Edits to a nanobody against shikimate kinase from Helicobacter anatolicus

The target is shikimate kinase from Helicobacter anatolicus, numbered from the first residue shown: MCNNLVLIGFMGSGKSTIGKKLSTLLDYKFIDSDCFIEKKEGRKISEIFQTNGEKYFRNLEKEFIQSHRQNSYSVIATGGGMPIYNDITQMGYIIYLKADFNIIQKRIEDSHTRPLFADLNKAYALFLQRQKIYEKTCNLIINANNPLQKILQDIMLQIKTNQNNKS
The binder is a nanobody, also numbered sequentially along the chain, and its starting sequence is: QVKLQQSGGGLVQPGGSLRLSCAASESIAGILEAGWYRQAPGNQRELVATILIDRRTNYADSVKGRFTISRDNAKNTVYLQMNNLEPGDTAVYYCNLEKNVYGRLNYNYWGQGTQVTVSS

Predicted structure:
């Protein structure tokens, strides 16, 4: 029934980039949950937090999940907090893009964005806790330390293998 | 929005003990860092103790060995056990919770403060 591929992972794990390319390879729709919420609200998520606060944003996440559990043939890239604060298992087949902390940190620095957090000890503590949740939630773990093409190859192979075994 | 309710302060003799509580209005399981700060009249607020989401702790030198911070995720409460209290520990104590709410955005929530007085 549900054939959505749901990408989860810590910020900087490549969910949007990998998701866009994966959707092209599969001829699936691509949906980024944060972009979807911003478009529907007509404003940035940072403004939503400033004006309405966290509870309001959590309700927007719940609405997104509810409206996308019936989808098929989509690749959904989730915000890093979505699997932390919500049950996402009804949205589809969950793929965890697992990368080492130093790789994530490097990818964020290379994109010329601000550092992950002002305190790296806090960032690492958060990373480790969220990694446990992502691992528990997902159906498939993919090594996202690899180059992009290898990551895509690994996903495609695992998707094929699982579909053949299910028949 | 997290709301914090503090309790457990009061007047105590030197060498005595108190346990401060900071109850949150919602789950603290995802709280990045919890902490206790104190402020004596005429002074700036100073760090007393912190506990990270992975339970690593940090203490000011002046309280190390005497105070213990803990978090009970089931009760949504952060505690400060204060032993061997000294007159220099007299202050208003504030709890703080730091929560990662989205991406790199962190919110800080403060309790209302509770007075601890150690009589000389």
């Amino acid at each position: 029934m549900c054939n959505n591929l749901v990408l989860i992972g810590f910020m900087g794990s490549g969910k949007s980039t990998i998701g866009k390319k994966l959707s092209t390879l599969l001829d699936y729709k691509f949906i980024d949950s944060d972009c979807f919420i911003e478009k529907k609200e007509g404003r940035k998520i940072s403004e939503i937090f400033q004006t309405n606060g966290e509870k309001y944003f959590r309700n927007l996440e719940k609405e997104f999940i509810q409206s996308h559990r019936q989808n098929s043939y989509s690749v959904i890239a989730t915000g890093g907090g979505m699997p932390i604060y919500n049950d996402i298992t009804q949205m589809g087949y969950i793929i965890y893009l697992k990368a080492d902390f130093n790789i994530i940190q490097k990818r964020i620095e290379d994109s010329h964005t601000r550092p992950l957090f002002a305190d790296l000890n806090k960032a690492y503590a958060l990373f480790l806790q969220r990694q446990k949740i992502y691992e528990k939630t997902c159906n498939l773990i993919i090594n996202a330390n690899n180059p992009l093409q290898k990551i895509l190859q690994d996903i495609m192979l695992q998707i094929k293998t699982n579909q053949n075994n299910k028949s | 929005q997290v709301k914090l309710q503090q309790s457990g302060g009061g007047l105590v003799q030197p060498g005595g003990s108190l346990r401060l509580s900071c109850a949150a209005s919602e789950s603290i399981a995802g709280i990045l860092e919890a902490g206790w700060y104190r402020q004596a009249p005429g002074n700036q607020r100073e760090l007393v103790a912190t506990i990270l989401i992975d339970r690593r702790t940090n203490y000011a030198d002046s309280v190390k060995g005497r105070f213990t911070i803990s978090r009970d995720n089931a009760k949504n409460t952060v505690y400060l056990q204060m032993n061997n209290l000294e007159p220099g520990d007299t202050a208003v104590y504030y709890c703080n919770l730091e929560k990662n709410v989205y991406g790199r955005l962190n919110y800080n929530y403060w309790g209302q403060g509770t007075q601890v007085t150690v009589s000389s």
Both the complexes and the binding outcomes reported here are computed from models, not measured.

The first candidate carries Y102→I + Y107→E, both in CDR3, and is a far poorer predicted binder than the starting design, which remains the reference. In the reference, Y102 hydrogen-bonds to the target's D34 and packs against D34, I45, F49 and F57, while the side chain of Y107 bonds to the backbone of F49 and rests on its ring. With the edits, the model finds no settled placement. Isoleucine lacks the ring and hydroxyl of tyrosine, and glutamate brings a charge to F49, so both edits probably hurt, in unknown shares.

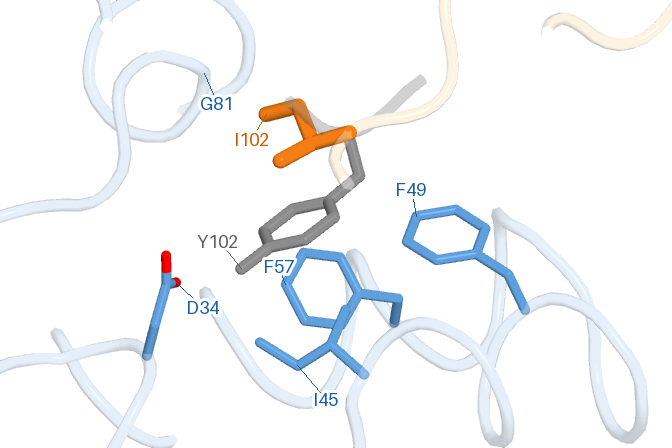
Y102→I, with the old side chain in gray, the new one in orange and target residues including D34, I45, F49 and F57 in blue, laid onto the earlier pose. The close-ups each come from a single predicted structure, whose polar contacts are dashed; a bond that most other predictions lack is treated as absent in the text.

R104→G, also in CDR3, is a better predicted binder and becomes the reference. R104 packs against the target's M11 and L116; G104 scarcely reaches either, and elsewhere R56 loses its hydrogen bond to the backbone of N121. Contacts are only lost, so they do not explain the gain. One inference is that a charged arginine was poorly suited to two hydrophobic neighbors.

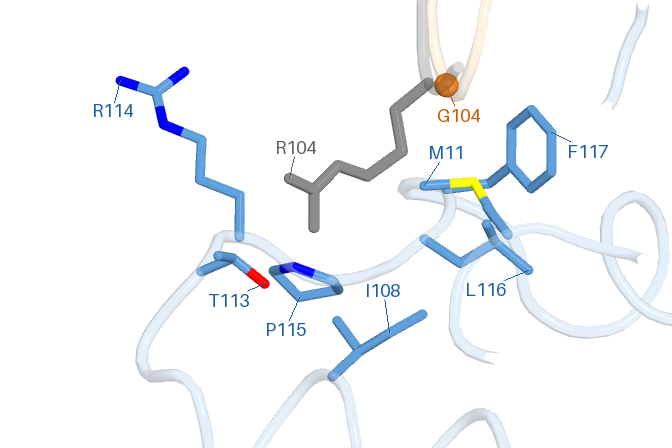
R104→G beside target residues including M11 and L116.

Next come L32→D + E33→S in CDR1 with D54→S in CDR2. This candidate is a far poorer predicted binder, and the reference is unchanged. There, L32 packs against the target's K122 and L126, E33 forms a salt bridge with K122, and D54 lies against A125. The edited loops have no reliable modelled position. Aspartate would put a charge where leucine met the hydrophobic L126, a plausible cost, but the three edits cannot be separated.

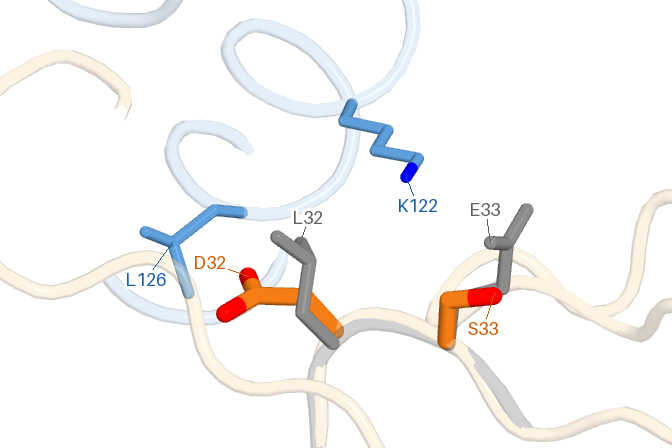
L32→D and E33→S beside the target's K122 and L126, laid onto the earlier pose.

R56→Y, a single edit in CDR2, is a far poorer predicted binder, so R56 stays. Its contacts offer little explanation: in the current reference R56 only grazes the target's N121 and A125, and the tyrosine version yields no dependable pose to compare. Arginine's positive charge and flexible length may matter here in ways the contacts do not show.

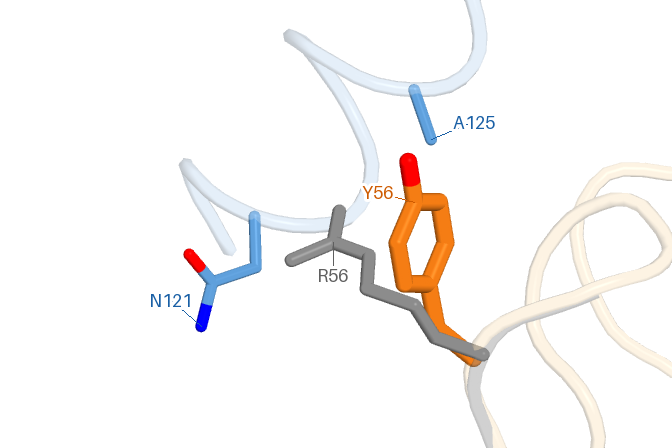
R56→Y beside the target's N121 and A125, laid onto the earlier pose.

The candidate with L32→W + K99→Y + V101→E, one edit in CDR1 and two in CDR3, is a far poorer predicted binder and is set aside. In the reference, L32 packs on the target's K122 and L126. K99 packs on E54 and Y85 and pairs its charge with E54. V101 packs on F49 and E54, and its backbone hydrogen-bonds to R58. The model cannot place the edited version with confidence. Tyrosine cannot replace the positive charge facing E54, which probably contributes, though no edit is isolated.

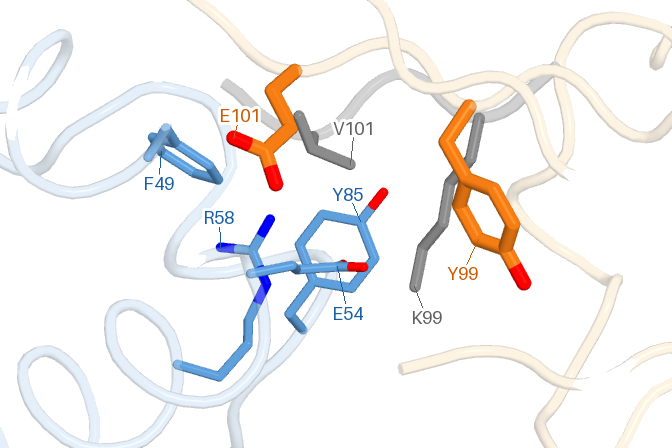
K99→Y and V101→E beside the target's F49, E54, R58 and Y85, laid onto the earlier pose.

D54→Y, alone in CDR2, is a far poorer predicted binder; the reference keeps D54. The aspartate packs against the target's small A125, and after the edit the modelled complex is no longer well defined. Tyrosine is much larger than aspartate, so a likely reason is that this spot has no room for the added bulk.

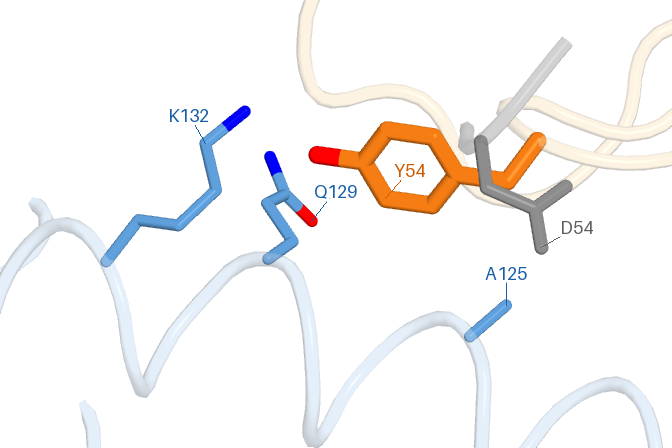
D54→Y beside the target's A125, Q129 and K132.

N100→F + V101→T, neighbors in CDR3, make a far poorer predicted binder, and neither is kept. N100 does several jobs in the reference: its backbone hydrogen-bonds to the target's Y85, its side chain hydrogen-bonds to R130, and it packs on L126 and R130. V101 lies on F49 and E54. No trustworthy pose emerges for the pair. Phenylalanine cannot make the side-chain hydrogen bond to R130, a probable part of the loss, but V101→T may share the blame.

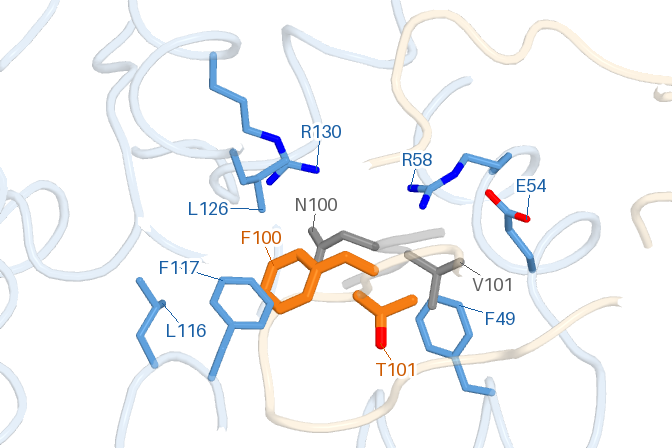
N100→F and V101→T beside target residues including F49, E54, L126 and R130, laid onto the earlier pose.

V101→K, tested by itself, is a far poorer predicted binder, and V101 remains in the reference. The valine packs against the target's F49 and E54 while its backbone hydrogen-bonds to R58. With lysine, the model settles on no clear arrangement. E54 might seem to invite a positive charge, but the same side chain would also have to sit by the hydrophobic F49, and that mismatch probably costs more.

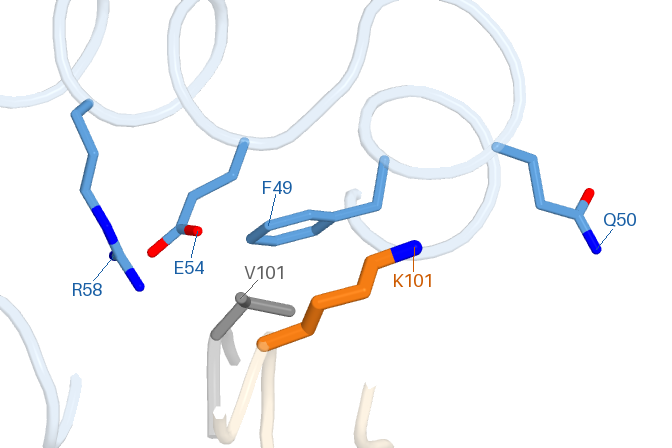
V101→K beside the target's F49, Q50, E54 and R58.

G30→W + E33→L in CDR1 and G103→K in CDR3 together make a better predicted binder, and all three enter the reference. G30 had no steady contact with the target; W30 packs on I84, Y85, Q129, R130 and I133. L33 gives up the salt bridge that E33 made with K122, and K103 only skims M11, D34 and L116. The side chain of R56 regains its hydrogen bond to the backbone of N121, while Y109 loses one to E54. The broad new tryptophan surface is the likeliest source of the gain, though the edits were not tested apart.

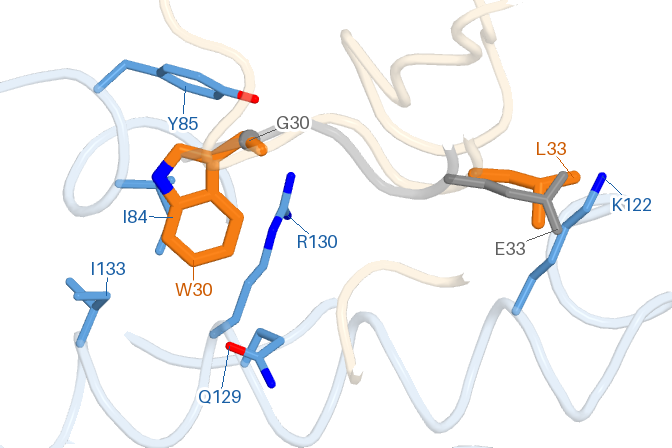
G30→W and E33→L beside the target's I84, Y85, K122, Q129, R130 and I133.

Y102→F + Y107→F, which strip the hydroxyl from two CDR3 tyrosines, make a poorer predicted binder, so both tyrosines stay. F102 still packs on the target's D34, I45 and F49 but loses the hydrogen bond to D34 and the contact with F57. F107 packs on F49 yet no longer hydrogen-bonds to its backbone. The nanobody's E26 also comes near E54, a like charge. The lost hydrogen bonds probably matter, but their shares are unknown.

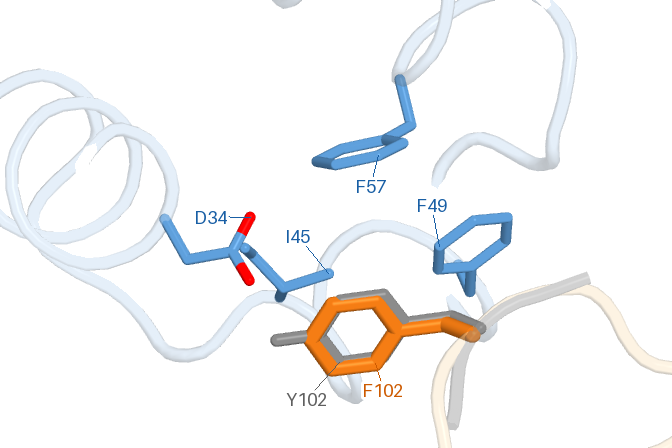
Y102→F beside the target's D34, I45, F49 and F57.

W30→K + E98→W + N100→D, one edit in CDR1 and two in CDR3, make a far poorer predicted binder, and the reference holds. W30 covers the target's I84, Y85, Q129, R130 and I133, E98 forms a salt bridge with K122, and N100 packs on L126. The edited complex has no well-resolved pose. Replacing E98 with an uncharged tryptophan removes a natural partner for K122, a reasonable but unisolated cause.

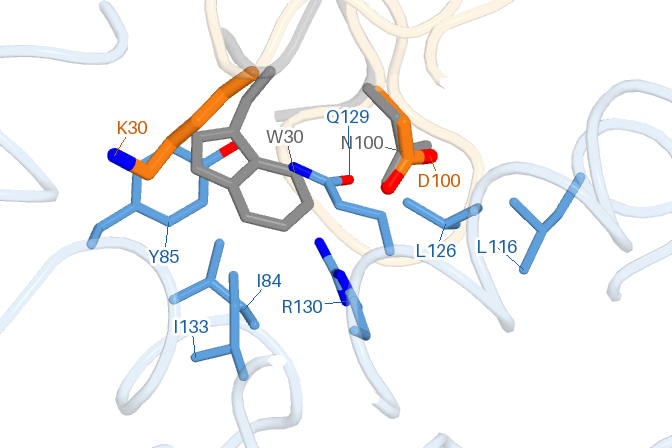
W30→K and N100→D beside target residues including I84, Y85, L126, Q129 and R130.

V101→I + Y107→F, both in CDR3, make a poorer predicted binder and are not carried forward. I101 still packs on the target's F49, but the contact with E54 and the backbone hydrogen bond to R58 disappear. F107 touches F49 and Q50 without the tyrosine's hydrogen bond to the F49 backbone. Nearby, Y102 loses its hydrogen bond to D34 and its contact with F57, L105 comes off F49, and E26 approaches E54. Isoleucine is only slightly larger than valine, so its added size may disturb a close fit, but Y107→F could equally be responsible.

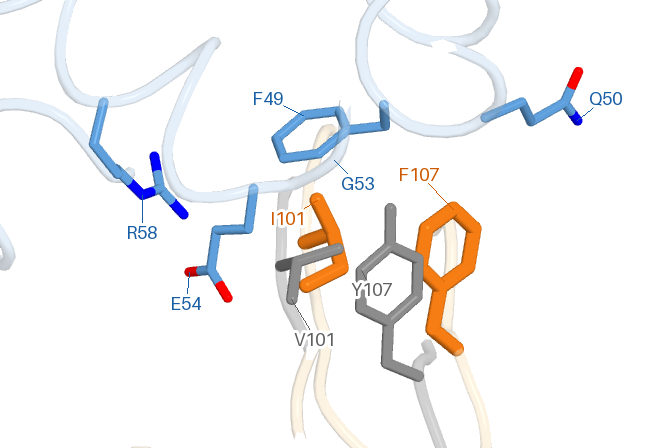
V101→I and Y107→F beside the target's F49, Q50, G53, E54 and R58.

Y102→H, a single CDR3 edit, is a poorer predicted binder, leaving Y102 in the reference. H102 keeps the hydrogen bond to the target's D34 and still packs on I45, F49 and F57, losing only the packing on D34. L105 gains a contact with S46, and E26 again sits near the like-charged E54. The contacts change too little to account fully for the drop; histidine's smaller, more polar ring may suit this hydrophobic patch less well.

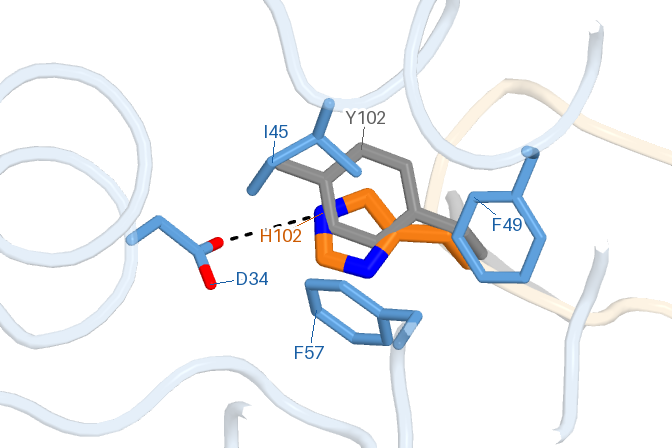
Y102→H beside the target's D34, I45, F49 and F57.

A29→F in CDR1 + I53→S in CDR2 make a better predicted binder, and both join the reference. A29 had no steady contact; F29 packs on the target's I133, and its backbone hydrogen-bonds to Q129. I53 packed on A125 and Q129, whereas the side chain of S53 hydrogen-bonds to the backbone of A125 and still packs on Q129. The backbone of I31 also bonds to Q129, L32 reaches A125 and R56 packs on N121. In exchange, W30 leaves Q129 and R130, and Y102 loses its bond to D34. The added hydrophobic and polar contacts fit the gain, which belongs to the pair.

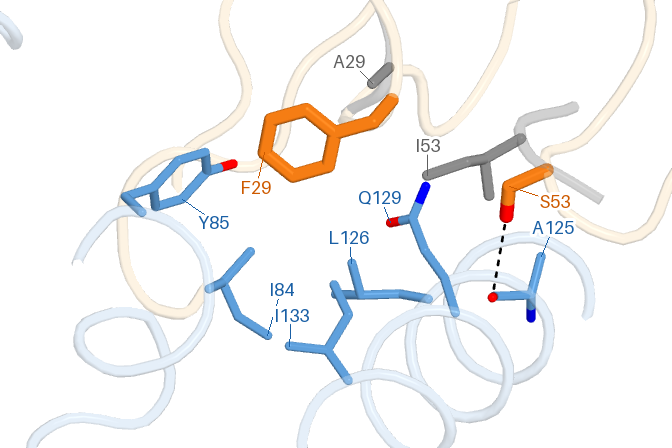
A29→F and I53→S beside the target's I84, Y85, A125, L126, Q129 and I133.

N100→G, alone in CDR3, is a far poorer predicted binder, so N100 is retained. The asparagine packs on the target's L126 and hydrogen-bonds to R130 through its side chain and to Y85 through its backbone. Glycine gives no confidently modelled complex. Having no side chain, it cannot supply the contacts with L126 and R130, which is the likely reason.

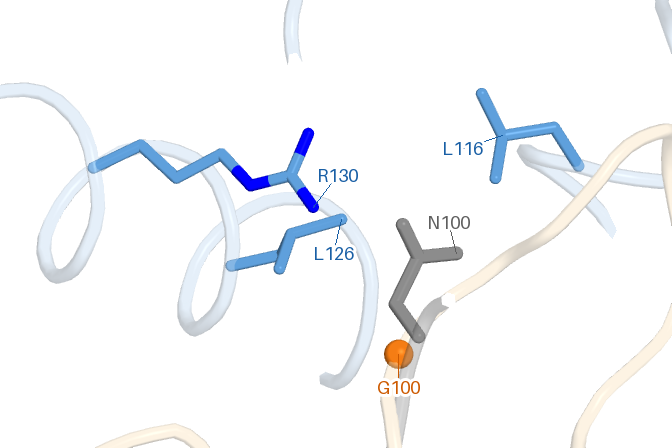
N100→G beside the target's L116, L126 and R130, laid onto the earlier pose.

W30→Y in CDR1, S53→E in CDR2 and G104→V in CDR3 together make a far poorer predicted binder, and the reference is retained. Y30 packs on the target's I84 and Y85 and its side chain hydrogen-bonds to the backbone of I84; V104 packs on L116; Y102 regains its bond to D34. Against this, E53 loses the serine's hydrogen bond to the A125 backbone, keeping only its packing on Q129, and the backbone of I31 lets go of Q129. These mixed changes do not explain so large a drop, nor show which edit drives it.

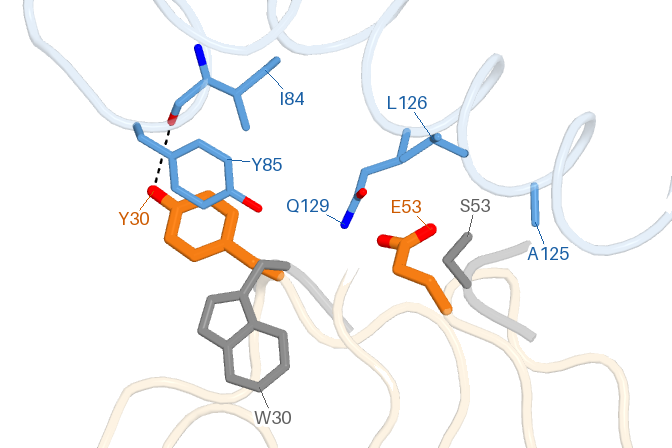
W30→Y and S53→E beside the target's I84, Y85, A125, L126 and Q129.

The best design overall is therefore the reference carrying A29→F, G30→W, E33→L, I53→S, G103→K and R104→G, a far better predicted binder than the starting nanobody. Its sequence is: QVKLQQSGGGLVQPGGSLRLSCAASESIFWILLAGWYRQAPGNQRELVATILSDRRTNYADSVKGRFTISRDNAKNTVYLQMNNLEPGDTAVYYCNLEKNVYKGLNYNYWGQGTQVTVSS

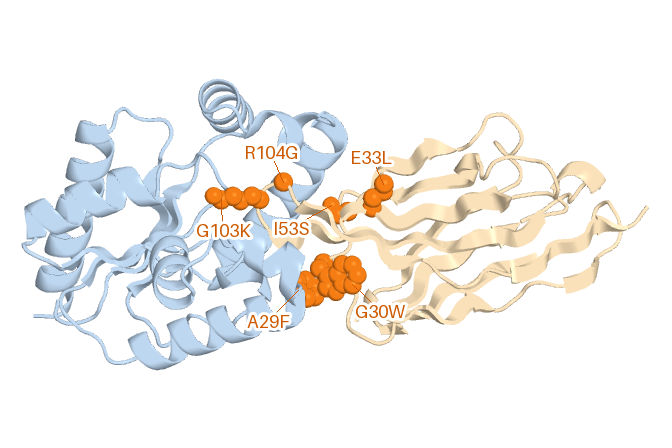
The whole final complex, with the target in pale blue, the binder in pale orange and the side chains that differ from the start as orange spheres.

For this target, the predictions favor a binder whose CDR3 keeps a compact hydrophobic residue at 101, against F49 and E54; lysine alone is strongly disfavored there. Position 102 favors tyrosine, packed on I45 and F49; its hydrogen bond to D34 seems dispensable, since the best design lacks it. Position 100 favors asparagine, which serves Y85, L126 and R130 at once. Tyrosine at 107, lysine at 99 facing E54 and glutamate at 98 facing K122 are also worth keeping, though these were only changed alongside other residues. Position 104 favors glycine over arginine; valine there remains unresolved.

In CDR1, aromatic residues at 29 and 30 suit the surface around Y85 and I133, and leucine at 32 suits K122, A125 and L126, again with the caution that these edits came in groups. Glutamate at 33 appears dispensable while E98 still pairs with K122. In CDR2, serine at 53 looks favorable, and the predictions clearly prefer the original D54 and R56 to tyrosine. What to avoid is charge against F49, bulk beside A125, and the loss of the charged partners for E54 and K122.